Interviewer: The target is the energy transducer TonB from Flammeovirga, possibly one domain of it: MKYLIFFSALFFIAPTVYGSMSDELILSDTTVYENPEDPAGYPKGMGAFYLEVQKQIDYPISAFESKLNGKVYISFVVEKDGTVSNVLVERSLNEECDRAAKDIVKKLVPWIPAKNNEKLVRQKMMLPISFDYKARKKFLNKKS

The starting nanobody is: EVQLVESGGGLVQAGGSLRLSCVASGITVGDSGLAWYRQPPGNERDWVATIGRTGTLYADSVKGRFTVSRDNAKNTLYLQMNSLEPEDTATYYCWDNDDDIWGQGTLVTVSS

Structure prediction before any mutation:
């Protein structure tokens, strides 16, 4: 016990008796980074992300028919396993576009997780998802 | 209803190999974000690998030894585990990210 008291560095986090210290540290690290040393990335870059959005988004029929243009801003957390969580609409366009934007962000995984001090960390991200009538029409014409 | 059923666990000697399977229903494996996790005895679950639309990602501890693959015709996710070490002893789970659904797990024991 005296070691723990004088251990201002607390190295005998005595998990003496202890579960493994590494296990407890892993369990307790829930920090979400805004600016980690090595930021999360999308495989092959953000251009590849937006190309997959264009290909795979469930583009609302009503948005296309009304020739709607706008953006939905989505925040989310890239997790240590490359999945995403806490997907929120930060700036709305409309209900159908908001849902489509949330759904595509959830689908396009895994990301390359962020690192800080050589360890995987969680990172908050914010990205726009665009609904552009002319771009969508051009995509649909090329697809057919 | 989403269901995931793992199988293929067992006892293996260090240096050996096993292939785990995760049979899915209620989702399409080819379209889903899926992961393998493992829970060593007396410890919390640790991430092993994630597969999804963009490819596959591995934890550093298994990189080069484990390979994730899928068979869309059988709607099955696989974990090929090579060069097994006693530290790989755990119950292995597959996890569906979109629905937050876990399988019941399959036990892998690696002996010296």
């Amino acid at each position: 016990m005296k070691y723990l008291i004088f251990f201002s560095a607390l190295f005998f986090i005595a998990p003496t008796v202890y579960g493994s210290m590494s296990d407890e540290l892993i369990l307790s690290d829930t920090t979400v980074y805004e600016n980690p040393e090595d930021p999360a990335g999308y495989p092959k870059g953000m251009g590849a992300f937006y190309l997959e959005v264009q290909k795979q988004i469930d583009y609302p029929i009503s948005a296309f028919e009304s020739k709607l243009n706008g953006k939905v801003y989505i925040s989310f957390v890239v997790e240590k396993d490359g999945t995403v969580s806490n997907v929120l609409v930060e700036r709305s366009l409309n209900e159908e576009c908001d849902r489509a934007a949330k759904d595509i962000v959830k689908k396009l995984v895994p990301w390359i997780p962020a690192k800080n001090n050589e360890k995987l960390v969680r990172q908050k991200m914010m990205l726009p998802i665009s609904f552009d009538y002319k771009a969508r029409k051009k995509f649909l014409n090329k697809k057919s | 209803e989403v269901q995931l059923v793992e199988s293929g666990g067992g006892l293996v000697q260090a240096g050996g190999s096993l292939r785990l399977s995760c049979v899915a229903s209620g989702i399409t494996v080819g379209d889903s974000g899926l992961a393998w996790y493992r829970q060593p005895p007396g410890n919390e679950r640790d991430w092993v690998a994630t597969i999804g639309r963009t490819g596959t990602l591995y934890a550093d501890s298994v990189k080069g030894r484990f390979t994730v693959s899928r068979d869309n015709a059988k709607n099955t996710l696989y974990l090929q585990m090579n060069s097994l070490e006693p530290e790989d002893t755990a119950t292995y789970y597959c996890w569906d990210n979109d629905d937050d659904i876990w399988g019941q797990g399959t036990l892998v024991t690696v002996s010296s």

Designer: All the complexes here are computer models, so structures and binding outcomes alike are predicted rather than measured.

Interviewer: With residues numbered sequentially along each chain, the first trial puts serine in place of Gly55 and asparagine in place of Leu57, in the binder's CDR2. What happens?

Designer: The modelled interaction gets much weaker. In the parent, the best design so far, Gly55 grazes the target's Pro110, and Leu57 rests on Pro110 and Pro113. The variant has no reliable placement. Polar asparagine may suit those proline rings poorly, but either edit could be responsible.

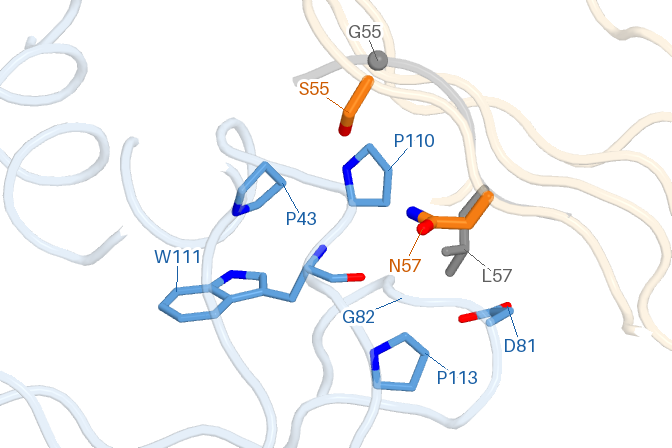
Asparagine in place of Leu57 and serine in place of Gly55, overlaid on the parent's pose near target Pro110 and Pro113, with old side chains gray, new ones orange and target residues blue. Throughout, dashed lines are the polar contacts of just the one model drawn; a bond that most other predictions lack is treated as absent in the text.

Interviewer: What about leucine in place of Asn97, in CDR3?

Designer: That is expected to hurt badly. Asn97 lies against Thr83 on a target strand, and with leucine no dependable complex forms in the model. This spot may need a side chain that can hydrogen-bond.

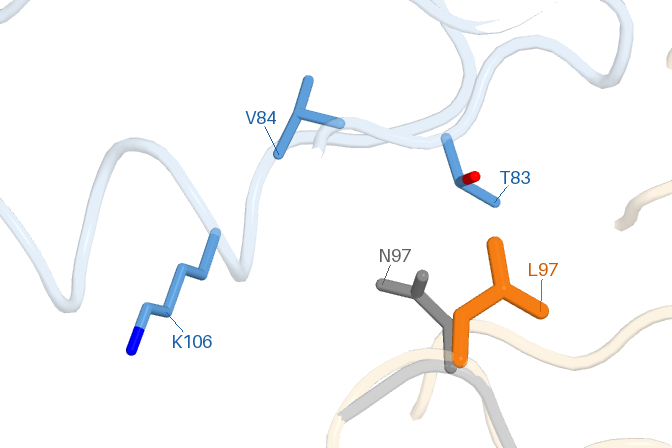
Leucine in place of Asn97, overlaid near target Thr83 and Val84.

Interviewer: And threonine in place of Arg53, in CDR2?

Designer: Predicted binding hardly changes, so the parent stays. Arginine touches and hydrogen-bonds to the target's Gln56. Threonine instead leans on the target's Lys107 and bonds to the backbone of Lys107 and Val109, while the backbone-to-backbone bond with Val109 persists. The binder shifts, and its Trp95 leaves the target's Thr83. Gains and losses seem to cancel.

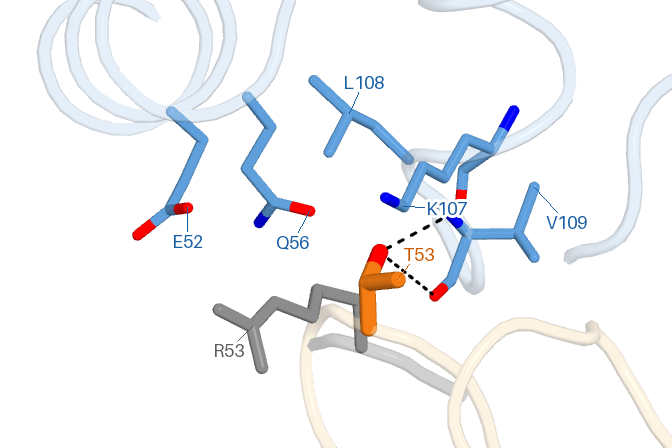
Threonine in place of Arg53, with target Gln56, Lys107 and Val109.

Interviewer: Next door, lysine in place of Gly52?

Designer: The binder is far less likely to bind, by the model. Gly52 only brushes the target's Val109 and Pro110, and the variant cannot be placed with confidence. Glycine has no side chain, so it probably allows a close approach that lysine blocks.

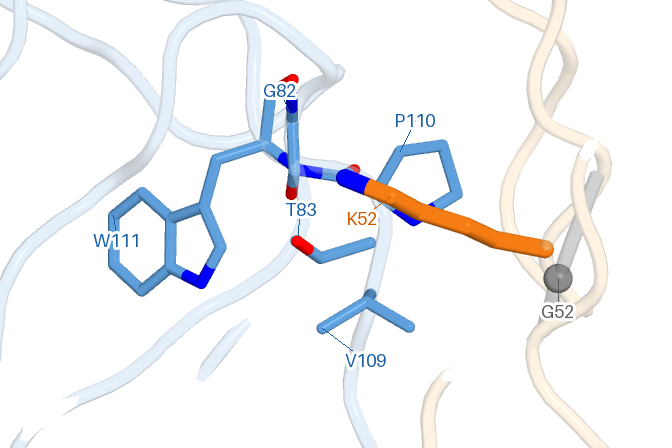
Lysine in place of Gly52, overlaid near target Val109 and Pro110.

Interviewer: How about lysine in place of Arg53, with tyrosine in place of Leu57?

Designer: Together they are predicted to weaken binding greatly. The parent's Arg53 bonds to the target's Gln56 and its Leu57 covers the two prolines, but the variant's contacts are too uncertain to read. Since position 53 tolerates threonine, I suspect the bulky tyrosine, though this trial doesn't isolate it.

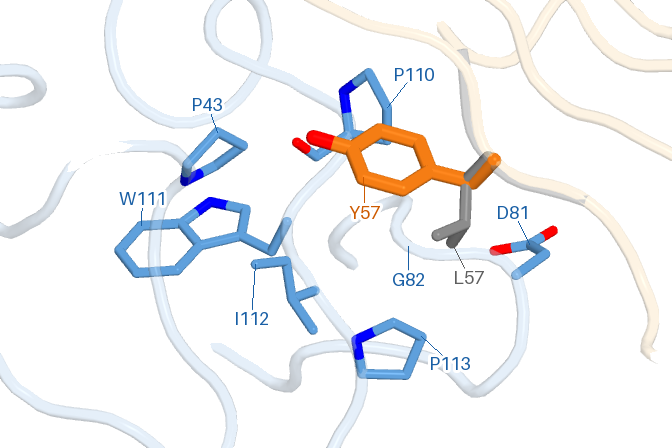
Tyrosine in place of Leu57, overlaid near target Pro110 and Pro113.

Interviewer: What does lysine in place of Asn97 do?

Designer: It is expected to help, and this variant becomes the parent. Lysine keeps the packing against the target's Thr83 and adds hydrogen bonds to Thr83 and the backbone of Val84. Its long stem ends in an amino group, which leucine lacks, and the new bonds plausibly outweigh the lost contact between the binder's Trp95 and Thr83.

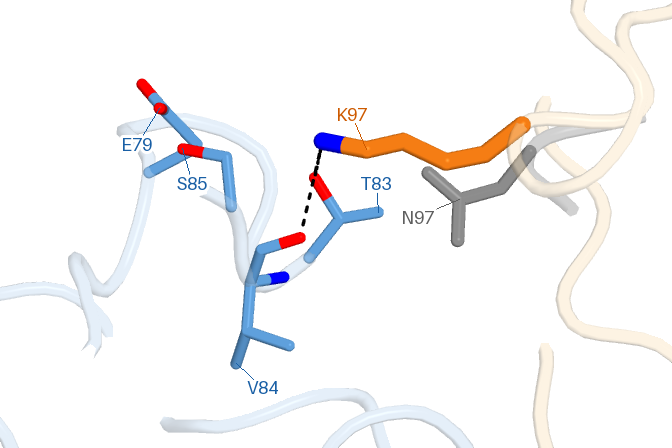
Lysine in place of Asn97, with target Thr83, Val84 and Ser85.

Interviewer: And valine in place of Leu57?

Designer: The modelled interaction gets stronger, so valine is carried forward. Leucine touches the target's Pro110 and Pro113, whereas valine touches Pro110 and Ile112. The binder's framework Trp47 now picks up Pro113. The shorter hydrophobic side chain may let this target loop fit more snugly.

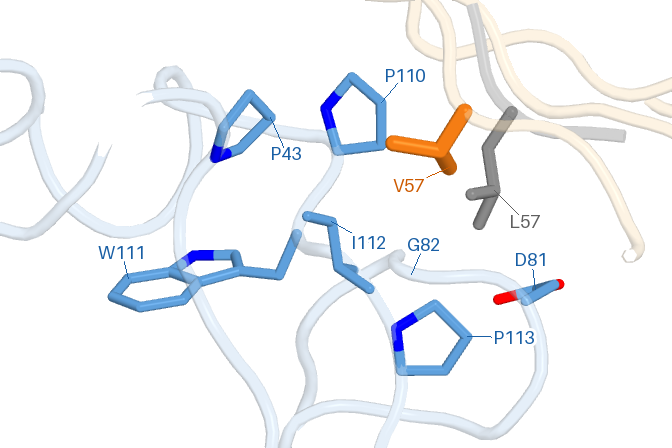
Valine in place of Leu57, with target Pro110, Ile112 and Pro113.

Interviewer: What of tyrosine in place of Gly52, plus phenylalanine in place of Thr54?

Designer: By the model, that variant is much less likely to bind. The parent's Thr54 nestles against the target's Tyr42 and Leu108, hydrogen-bonding to Tyr42 and the Val109 backbone. No credible arrangement emerges with the two rings. Phenylalanine removes a hydroxyl, and tyrosine may crowd the target loop beside position 52, but their effects can't be separated.

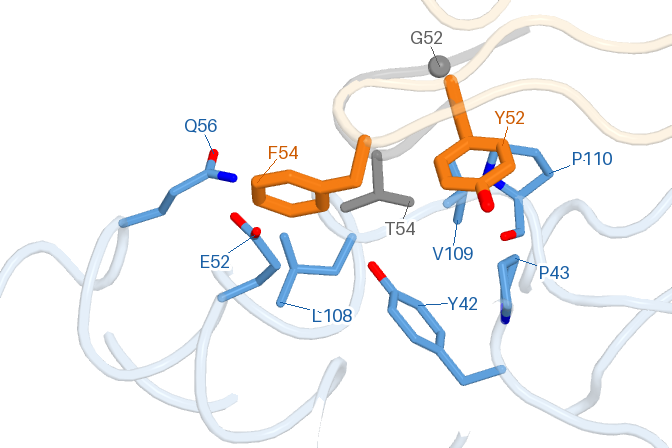
Phenylalanine in place of Thr54 and tyrosine in place of Gly52, overlaid near target Tyr42, Leu108 and Val109.

Interviewer: Now threonine in place of Gly33, in CDR1, with glutamine in place of Arg53?

Designer: The pair is predicted to strengthen binding, and both edits enter the parent. Gly33 has no consistent contact, while threonine reaches the target's Val109. In the outgoing parent, Arg53 sits against the target's Lys107, bringing positive charges together. Neutral glutamine keeps that packing and also touches and hydrogen-bonds to the target's Gln56. The binder's Lys97 loses its bond to Thr83. Added packing, relieved repulsion or the new bond could each explain the gain.

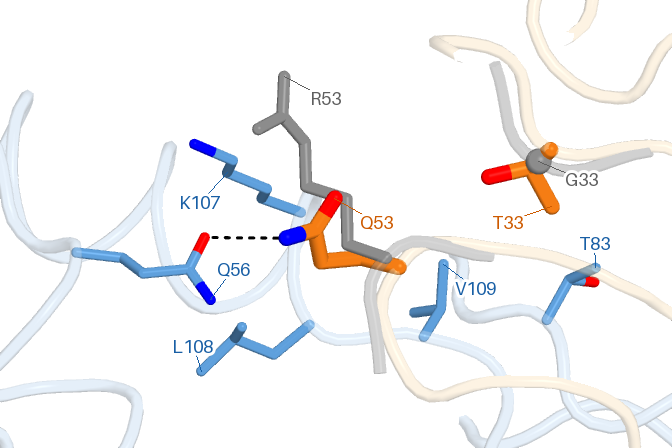
Glutamine in place of Arg53 and threonine in place of Gly33, with target Gln56, Lys107 and Val109.

Interviewer: Then isoleucine in place of Gln53, with tryptophan in place of Val57?

Designer: This is expected to hurt, and neither edit is kept. Tryptophan retains the target's Pro110 and Ile112 and adds Pro43, but isoleucine holds only Lys107, dropping Gln56. Binder positions 53 and 54 both lose their backbone-to-backbone bonds with Val109. Thr54 trades packing on the target's Tyr42 and Leu108 for packing on Glu52 and a bond to Tyr42, and Lys97 regains its Thr83 bond. The new contacts apparently don't repay the lost backbone pairing.

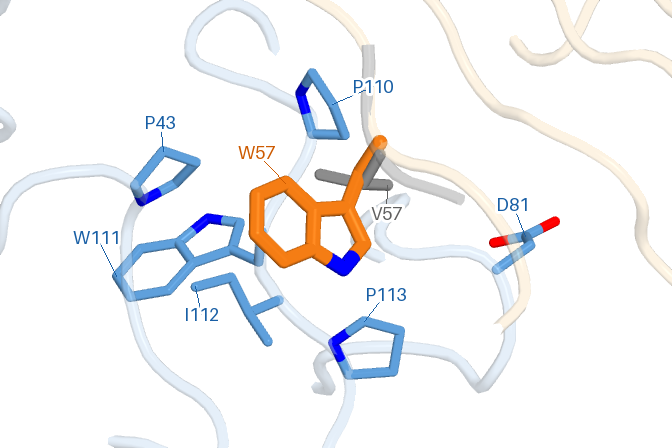
Tryptophan in place of Val57, with target Pro43, Pro110 and Ile112.

Interviewer: At the same positions, asparagine in place of Gln53 and leucine in place of Val57?

Designer: The modelled interaction is about as strong, and the parent stands. Asparagine keeps the bonds to the target's Gln56 and Val109, and lies against Lys107 and Leu108. Leucine swaps the target's Ile112 for Pro113, which the binder's Trp47 gives up. Valine's earlier advantage doesn't show here, and the contacts don't say why.

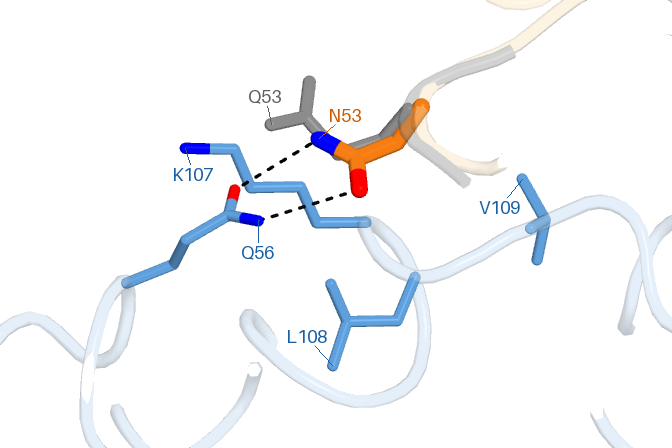
Asparagine in place of Gln53, with target Gln56, Lys107 and Leu108.

Interviewer: How does isoleucine in place of Gly52 fare?

Designer: It is predicted to weaken binding sharply. Where glycine skims the target's Val109 and Pro110, a branched side chain presumably has no room, and the model finds no convincing fit.

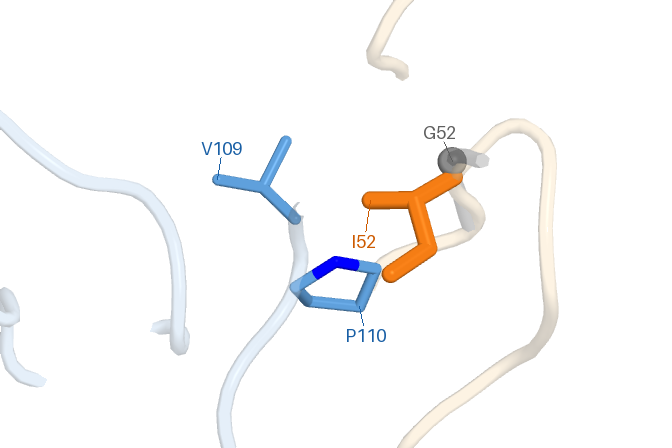
Isoleucine in place of Gly52, overlaid near target Val109 and Pro110.

Interviewer: Valine in place of Gln53?

Designer: It is expected neither to help nor to hurt, so glutamine stays. Valine gives up the target's Gln56 but preserves the Lys107 contact and the backbone bond with Val109. That suggests the Gln56 bond is dispensable.

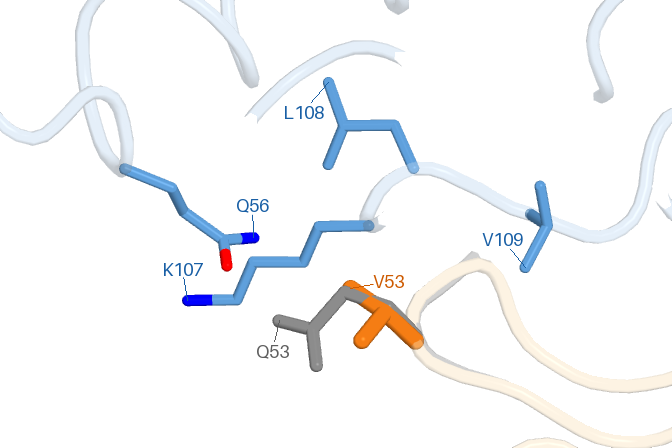
Valine in place of Gln53, with target Gln56, Lys107 and Val109.

Interviewer: And serine in place of Gln53?

Designer: Binding is about equally likely, by the model, and the parent is unchanged. Serine loses the Gln56 contacts and the packing against Lys107, but hydrogen-bonds to the target's backbone at Lys107 and Val109. Again the main-chain pairing with Val109 survives, and it seems to matter more than the side chain.

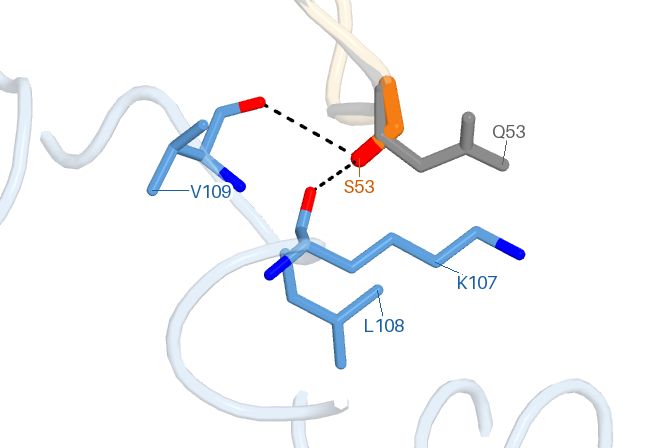
Serine in place of Gln53, with target Lys107, Leu108 and Val109.

Interviewer: In CDR3, valine in place of Lys97?

Designer: The modelled interaction gets far weaker. Lysine lies along the target's Thr83 and bonds to the Val84 backbone, while valine leaves the binder's position unresolved. As with leucine here, the likely trouble is a side chain with no polar group.

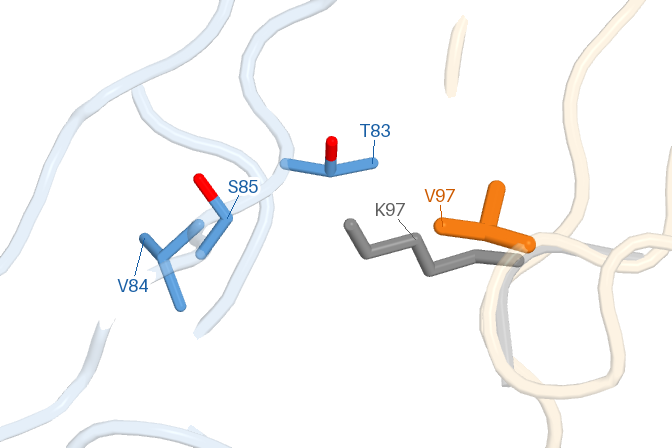
Valine in place of Lys97, overlaid near target Thr83 and Val84.

Interviewer: What about arginine in place of Gly52?

Designer: That is expected to hurt a great deal. Glycine's light touch on the target's Val109 and Pro110 gives way to no trustworthy complex. Charged and hydrophobic replacements fare alike, which points to size, or to a backbone shape that glycine adopts more easily.

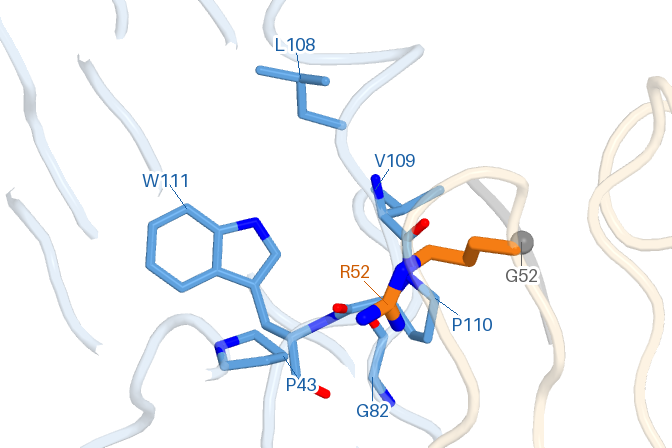
Arginine in place of Gly52, overlaid near target Val109 and Pro110.

Interviewer: Which design comes out best overall?

Designer: The one with threonine in place of Gly33, glutamine in place of Arg53, valine in place of Leu57 and lysine in place of Asn97. Its modelled interface is confident, and it is predicted to bind far better than the start.

Its sequence is: EVQLVESGGGLVQAGGSLRLSCVASGITVGDSTLAWYRQPPGNERDWVATIGQTGTVYADSVKGRFTVSRDNAKNTLYLQMNSLEPEDTATYYCWDKDDDIWGQGTLVTVSS

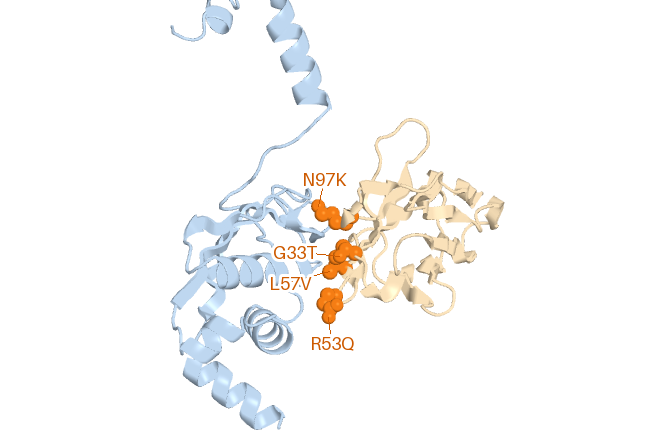
The whole final complex, with the target pale blue, the binder pale orange and side chains that differ from the start as orange spheres.

Interviewer: So what does this target want from a binder?

Designer: The predictions favor a CDR2 held close to the target loop from Leu108 to Pro113, with binder positions 53 and 54 paired to the Val109 backbone. That goes with glycine at 52, threonine at 54 and a compact hydrophobic residue such as valine at 57. Position 53 accepts glutamine, valine or serine. Thr33 adds packing on the same loop, and position 97 favors a polar side chain, best of those tried a lysine reaching the target's Val84 backbone.

Around these, the binder's Tyr37, Trp47 and Thr50 gather on the target's Asp81, and its Asp60 forms a salt bridge with Lys115, though no trial tests them. The predictions argue against large side chains at 52 and purely hydrophobic ones at 97. From paired edits only, they also caution against aromatic rings at 54 or 57, and against serine at 55 with asparagine at 57.